Designing a minibinder against a Rhizobiaceae ribbon-helix-helix protein

The target is a ribbon-helix-helix domain-containing protein from Rhizobiaceae, or possibly one domain of it. The binding site is mostly helical, mixes hydrophobic and charged side chains, and includes the N-terminal loop.

Target sequence: MINPPSTQPDSPERKVELDQTVDYAVQILVEEAHLVGWTRVEFLTAILDAANARLSAIEEERELEAGGN

Starting design, a 92-residue minibinder: SSPFERLGRRLLRKLREAAEVLDFNAIYDITIEYISELGDTEFETEEEKEDAAEITRGFIEILEDLAKRDPKNALQYDSLVRVLKIGLEKLQ

Backbone model:
């Protein structure tokens, strides 16, 4: 579960809040994964790969909508 | 007593102290440390599993109460409880 942001989008505090929010979410997810049998390293690696894949898909969609390639 | 039981009881005491002042960051960090140790421990006897289960239920009780007392963090307390319940189930 992710708390909604409490800081304004352009504030310097926004990135600090985002980083902490993500860190809490990753910590609990990794510990759950470990409890059920994944190693922490393999699970973190898969998270990184999944995040990169999702970001690439978003960027590709934006390029297609803008007429870019 | 086992090293896990000594650590777990110490963390539970620290949790109670943090809960008294609603120090969310401390509550979260203490609970994650406990979950980490629970996941890293191979319990060899039923007594060890029973002791771990008792401590785990103590964590769950406090966090469920915190979700009522500190509703702005209820989603986070509920998430910790869900994972602790997974850990508790594996001890049985």
């Amino acid at each position: 579960m992710i708390n909604p942001p409490s800081t304004q989008p352009d504030s310097p505090e926004r990135k600090v809040e985002l980083d902490q929010t993500v860190d809490y979410a990753v910590q609990i997810l990794v510990e759950e994964a470990h409890l059920v049998g994944w190693t922490r390293v393999e699970f973190l690696t898969a998270i990184l790969d999944a995040a990169n894949a999702r970001l690439s898909a978003i960027e590709e969609e934006r390029e297609l909508e803008a007429g870019g390639n | 007593s086992s090293p896990f039981e000594r650590l777990g009881r110490r963390l539970l005491r620290k949790l109670r102290e943090a809960a008294e002042v609603l120090d969310f960051n401390a509550i979260y960090d203490i609970t994650i440390e406990y979950i980490s140790e629970l996941g890293d421990t191979e319990f060899e006897t039923e007594e060890e599993k029973e002791d771990a289960a008792e401590i785990t239920r103590g964590f769950i009780e406090i966090l469920e109460d915190l979700a009522k007392r500190d509703p702005k963090n209820a989603l986070q307390y509920d998430s910790l409880v869900r994972v602790l319940k997974i850990g508790l189930e594996k001890l049985q």

At the start, binder helix 2 meets target Tyr24, Gln27, Ile28, Leu35 and Arg40, while helix 4 meets target Met1, Ile28, Glu32 and Leu35. Nothing here is measured; all structures and outcomes are computed. Each mutant is built on the best design so far and compared with it.

1. This mutant has phenylalanine in place of Tyr28, a helix 2 residue that lies against target Tyr24 and hydrogen-bonds to its backbone. The change produces tighter predicted binding and is kept. The new ring contacts target Tyr24, Gln27 and Ile28, and binder Ser79 takes over from Val83 against target Ile28. Losing the hydroxyl probably lets the ring settle into a largely nonpolar patch.

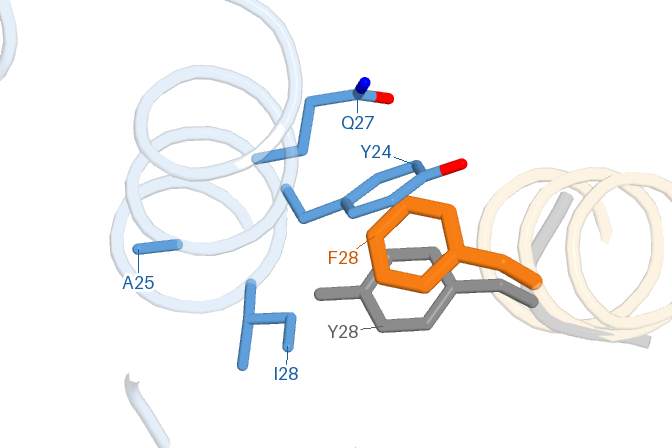
Phenylalanine (orange) in place of Tyr28 (gray), with target Tyr24, Gln27 and Ile28 in blue. These views use one predicted model apiece and draw its polar contacts as dashes; the text goes by what most predictions agree on, which may be fewer bonds.

2. Valine goes in place of Asp40, which forms a salt bridge from helix 2 to target Arg40. In this binder, the change is predicted to be detrimental to binding, and it is dropped. Valine rests against target His34 but cannot pair with arginine, which likely explains the loss. Two helix 4 contacts, with target Met1 and Leu35, also disappear.

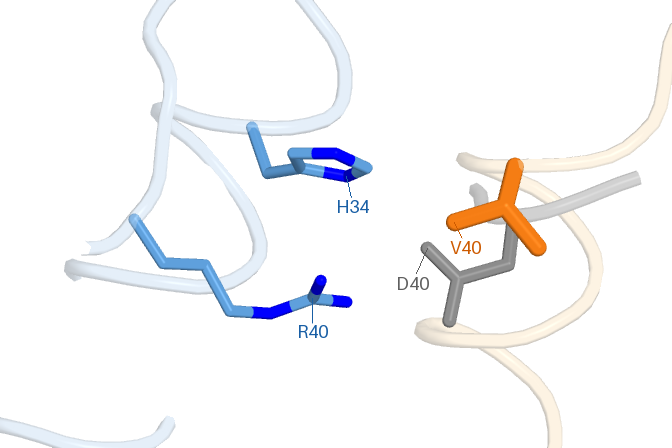
Valine in place of Asp40, with target His34 and Arg40.

3. Helix 4 takes arginine in place of Leu75, which touches target Met1, and tyrosine in place of Val83, which touches target Glu32. Incorporating both is expected to reduce affinity sharply, so neither is kept. The binder can no longer be placed reliably on the target. The bulky tyrosine may crowd the interface, but either change could be responsible.

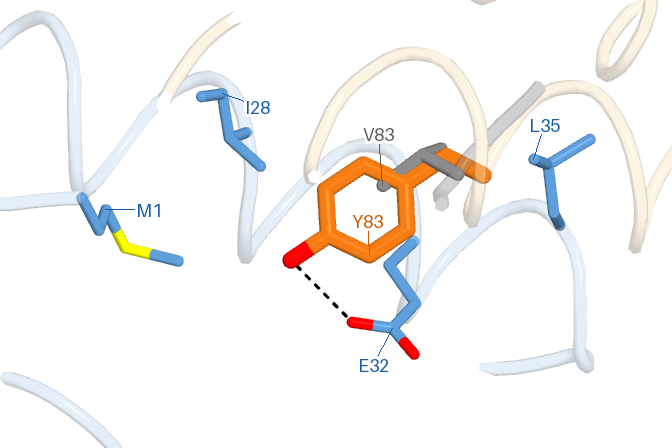
Tyrosine in place of Val83, with target Met1, Ile28, Glu32 and Leu35.

4. Isoleucine goes in place of Gln76, a helix 4 residue hydrogen-bonded to the backbone of target Met1. Relative to the best design so far, this mutant is predicted to bind better, and it is carried forward. Isoleucine only grazes target Met1, Asn3, Tyr24 and Ile28. Binder Asn73 gains a hydrogen bond to target Asn3, while binder Leu75 loosens from target Met1. The benefit may come from this rearrangement around the target's N-terminus.

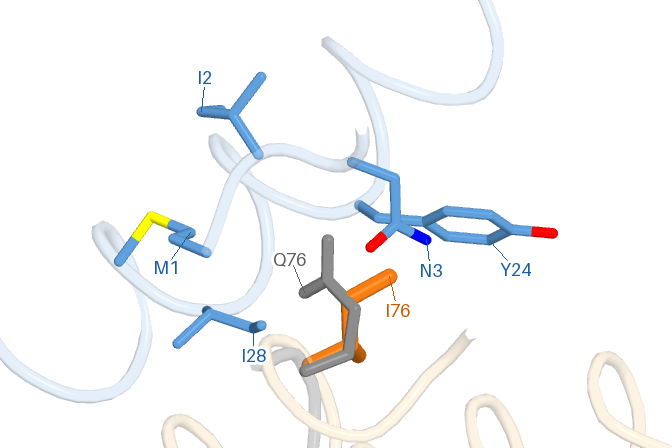
Isoleucine in place of Gln76, with target Met1, Asn3, Tyr24 and Ile28.

5. Helix 2 receives proline in place of Asp29, which has no lasting target contact. The result is essentially unaltered predicted binding, and the change is not adopted. Proline makes no stable contact either. Hydrogen bonds from binder Asn25 to target Tyr24 and from binder Asn73 to target Asn3 vanish, suggesting that neither is essential.

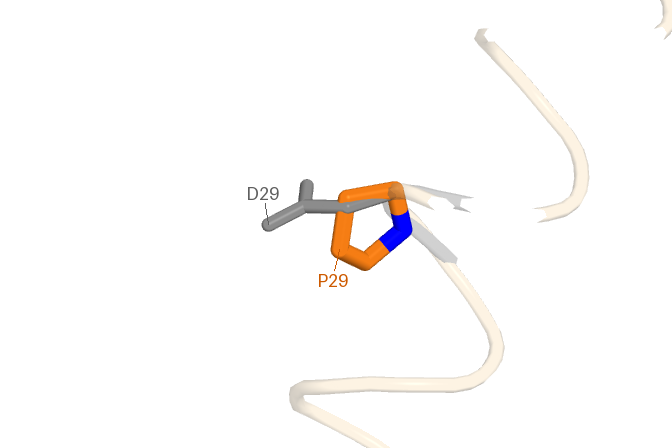
Proline in place of Asp29, with no target residue near enough to show.

6. Glutamate goes in place of Gly58, a helix 3 residue that does not engage the target. The change is predicted to be about neutral for binding, and glycine stays. Glutamate finds no partner, presumably because it lies too far from the site.

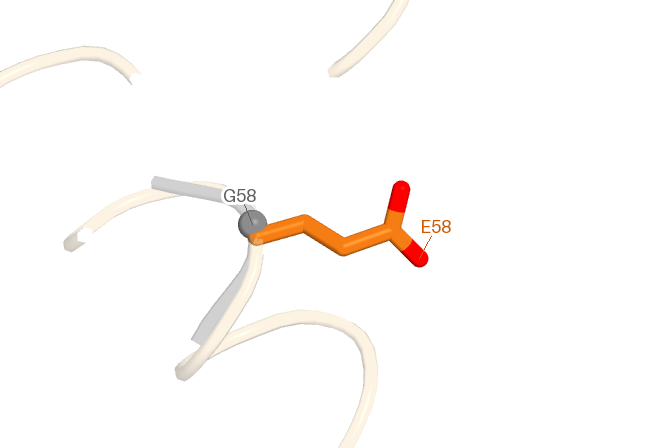
Glutamate in place of Gly58, with no target residue nearby.

7. This mutant has asparagine in place of Ser36, which hydrogen-bonds from helix 2 to target Arg40. Incorporating it is expected to reduce affinity, so serine stays. Asparagine bonds to target Glu31 instead, apparently a poor substitute for the arginine contact.

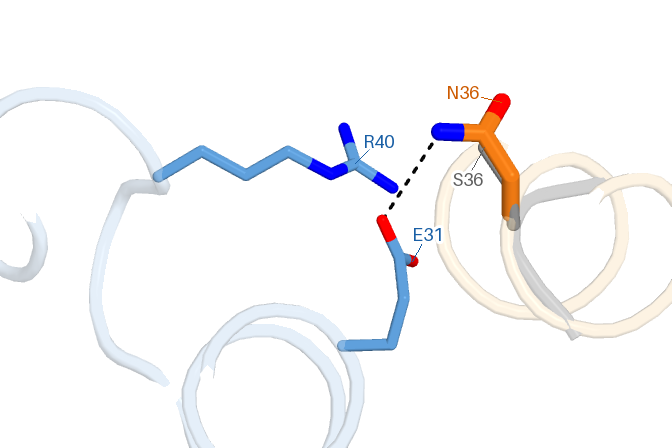
Asparagine in place of Ser36, with target Glu31 and Arg40.

8. A binder loop takes asparagine in place of Asp23, which has no persistent target contact. Compared with the best design so far, the mutant is predicted to bind about the same, and it is set aside. Asparagine also stays clear of the target. The bond from binder Asn73 to target Asn3 is again lost at no evident cost.

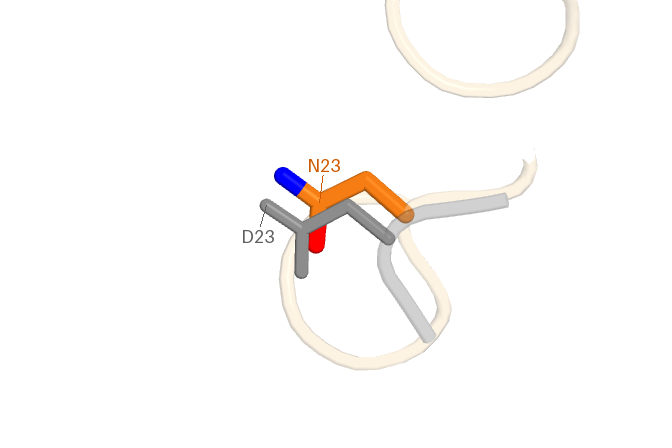
Asparagine in place of Asp23, with no target residue in range.

9. Threonine goes in place of Ser36, the hydrogen-bond partner of target Arg40. What this produces is weaker predicted binding, and it is dropped. Threonine retains a hydroxyl yet switches to target Glu31, as asparagine does. The partner therefore seems to matter more than simply having a hydrogen bond.

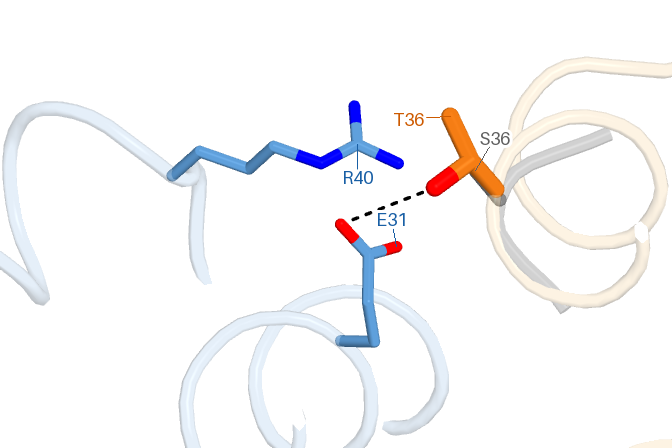
Threonine in place of Ser36, with target Glu31 and Arg40.

10. Serine goes in place of Ile32, which lies against target Gln27 and Ile28 from helix 2, and glutamine in place of Asn73, the loop residue bonded to target Asn3. The pair is predicted to be highly detrimental to binding and is discarded. Glutamine preserves the bond, whereas serine only brushes target Gln27. Lost hydrophobic packing is the likelier cause, though neither change is tested alone.

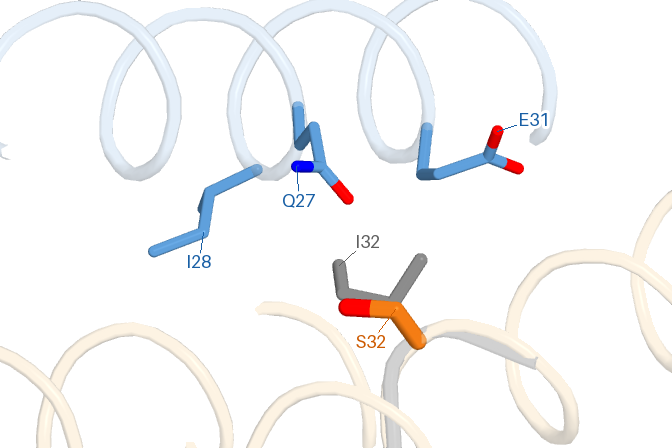
Serine in place of Ile32, with target Gln27, Ile28 and Glu31.

11. Histidine goes in place of Val83, which sits against target Glu32. Incorporating it is expected to reduce affinity greatly, and valine stays. No dependable bound arrangement emerges, as with the mutant carrying tyrosine here. A ring at this position is enough to cause that alone, probably because space is tight.

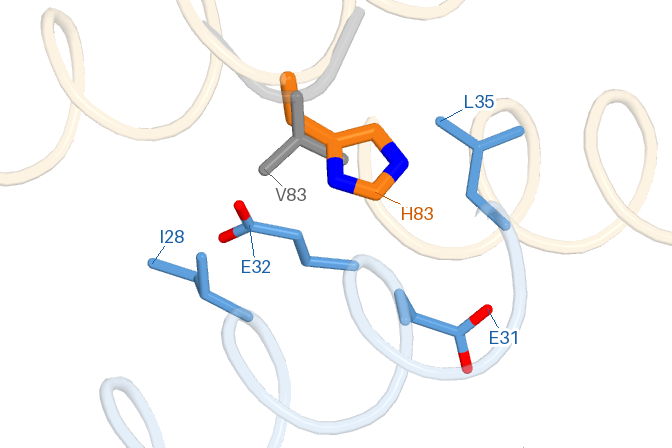
Histidine in place of Val83, with target Ile28, Glu31, Glu32 and Leu35.

12. This mutant has isoleucine in place of Phe28, whose ring spans target Tyr24, Gln27 and Ile28. Relative to the best design so far, it is predicted to bind worse and is not kept. Isoleucine reaches only target Tyr24, and binder Ser79 loses its contact with target Ile28. The shorter side chain seems to cover too little surface, despite a new hydrogen bond from binder Asp29 to target Tyr24.

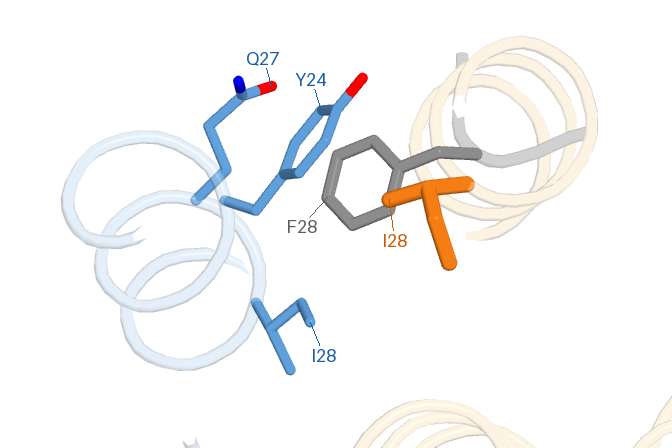
Isoleucine in place of Phe28, with target Tyr24, Gln27 and Ile28.

13. Lysine goes in place of Ser36 and glutamine in place of Asp40. Both original residues engage target Arg40, and the aspartate also hydrogen-bonds to target His34. Together the changes produce weaker modelled binding, and both are dropped. Lysine lies against target Glu31, while glutamine merely skims target His34 and Arg40. Releasing the arginine is a plausible cause, but each change's share is unknown.

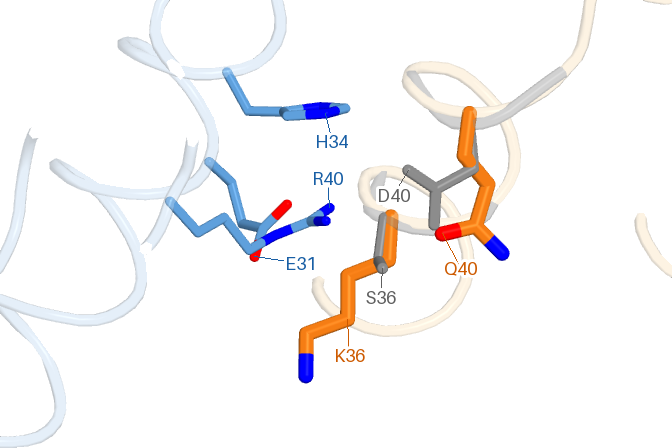
Lysine in place of Ser36 and glutamine in place of Asp40, with target Glu31, His34 and Arg40.

14. Helix 2 takes methionine in place of Asn25, which hydrogen-bonds to target Tyr24, and glutamine in place of Asp40, the partner of target His34 and Arg40. The combination is predicted to harm binding and is set aside. Methionine only lightly touches target Gln20 and Tyr24, and glutamine keeps neither of aspartate's bonds. The missing salt bridge is a likely contributor, given the result with valine at position 40.

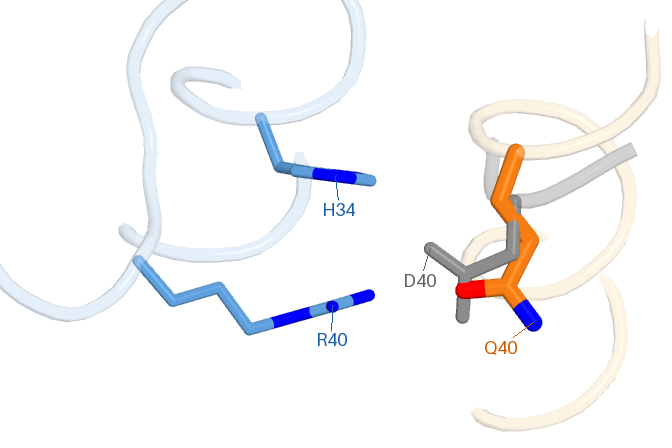
Glutamine in place of Asp40, with target His34 and Arg40.

15. Glutamate goes in place of Asn25, which hydrogen-bonds to target Tyr24, and glutamine in place of Lys90, a helix 4 residue resting on target Leu35. Incorporating both is expected to boost affinity, and both are carried forward. Glutamate only grazes target Gln20 and Tyr24, glutamine hydrogen-bonds to the backbone of target Leu35, and binder Ser79 gains contact with target Met1. The backbone bond may secure the end of helix 4, but neither change can be credited separately.

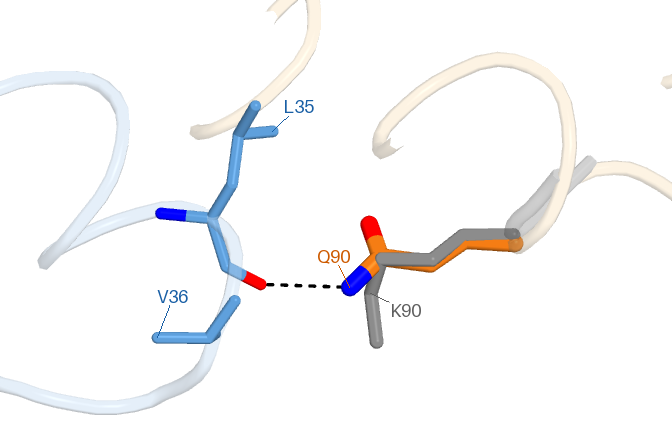
Glutamine in place of Lys90, with target Leu35 and Val36.

16. Alanine goes in place of Phe28, which covers target Tyr24, Gln27 and Ile28, and phenylalanine in place of Leu75, now in faint contact with target Met1, Ile2 and Asn3. Against the best design so far, this mutant is predicted to bind worse and is discarded. Alanine retains only target Tyr24, the new phenylalanine lies against target Met1 and Ile2, and several other contacts shift. Losing the ring at position 28 probably outweighs any gain, consistent with the isoleucine result there.

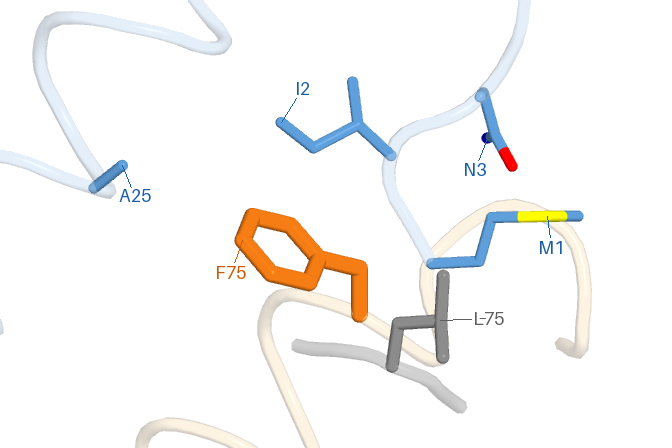
Phenylalanine in place of Leu75, with target Met1, Ile2 and Asn3.

17. Threonine goes in place of Gly39, a helix 2 residue that just brushes target His34 and Leu35. The change produces much weaker predicted binding, so glycine stays. Threonine hydrogen-bonds to target His34 and Arg40 and contacts target Leu35, while binder Ile76 settles against target Asn3. These added contacts do not explain the loss, though a side chain here might strain the fit.

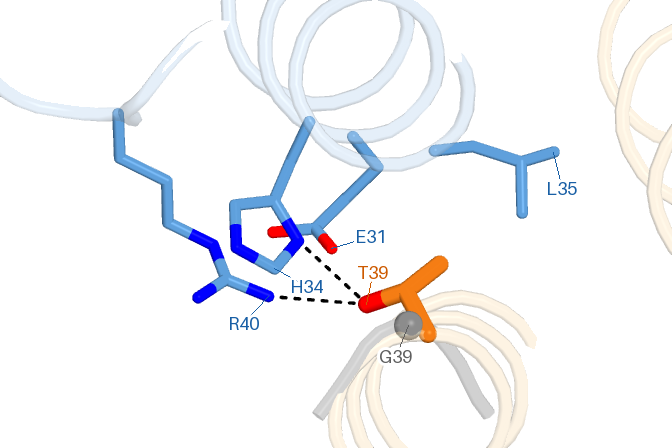
Threonine in place of Gly39, with target Glu31, His34, Leu35 and Arg40.

The best design overall is mutant 15, which is predicted to bind far better than the start and has a confidently modelled interface. It carries glutamate in place of Asn25, phenylalanine in place of Tyr28, isoleucine in place of Gln76 and glutamine in place of Lys90.

Final sequence: SSPFERLGRRLLRKLREAAEVLDFEAIFDITIEYISELGDTEFETEEEKEDAAEITRGFIEILEDLAKRDPKNALIYDSLVRVLKIGLEQLQ

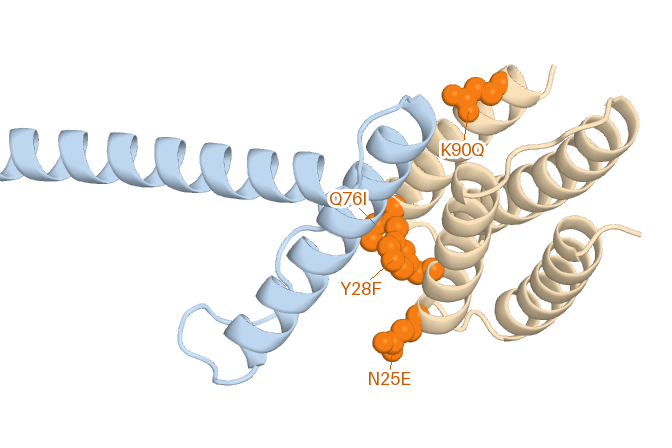
The final complex, with the target pale blue, the binder pale orange and side chains that differ from the start as orange spheres.

On binder helix 2, the predictions favor a hydrophobic face of Phe24, Phe28 and Ile32 over the patch formed by target Tyr24, Gln27 and Ile28, with phenylalanine preferred to tyrosine or isoleucine at position 28. Further along, they favor Ser36 and a negatively charged Asp40 to hold target Arg40, with glycine at position 39.

On helix 4, they favor isoleucine at position 76 and a compact Val83 against target Glu32. Glutamine at position 90, bonded to the backbone of target Leu35, is favored in combination with binder Glu25. Binder Arg82 forms a salt bridge with target Glu32, and binder Ser79, Leu80 and Ile86 add packing, although these, like Phe24, are never varied.

The predictions argue against rings at binder position 83, threonine at 39, smaller side chains on the hydrophobic face, and changes that give up a bond to target Arg40. The changes tried away from the interface make little difference to predicted binding.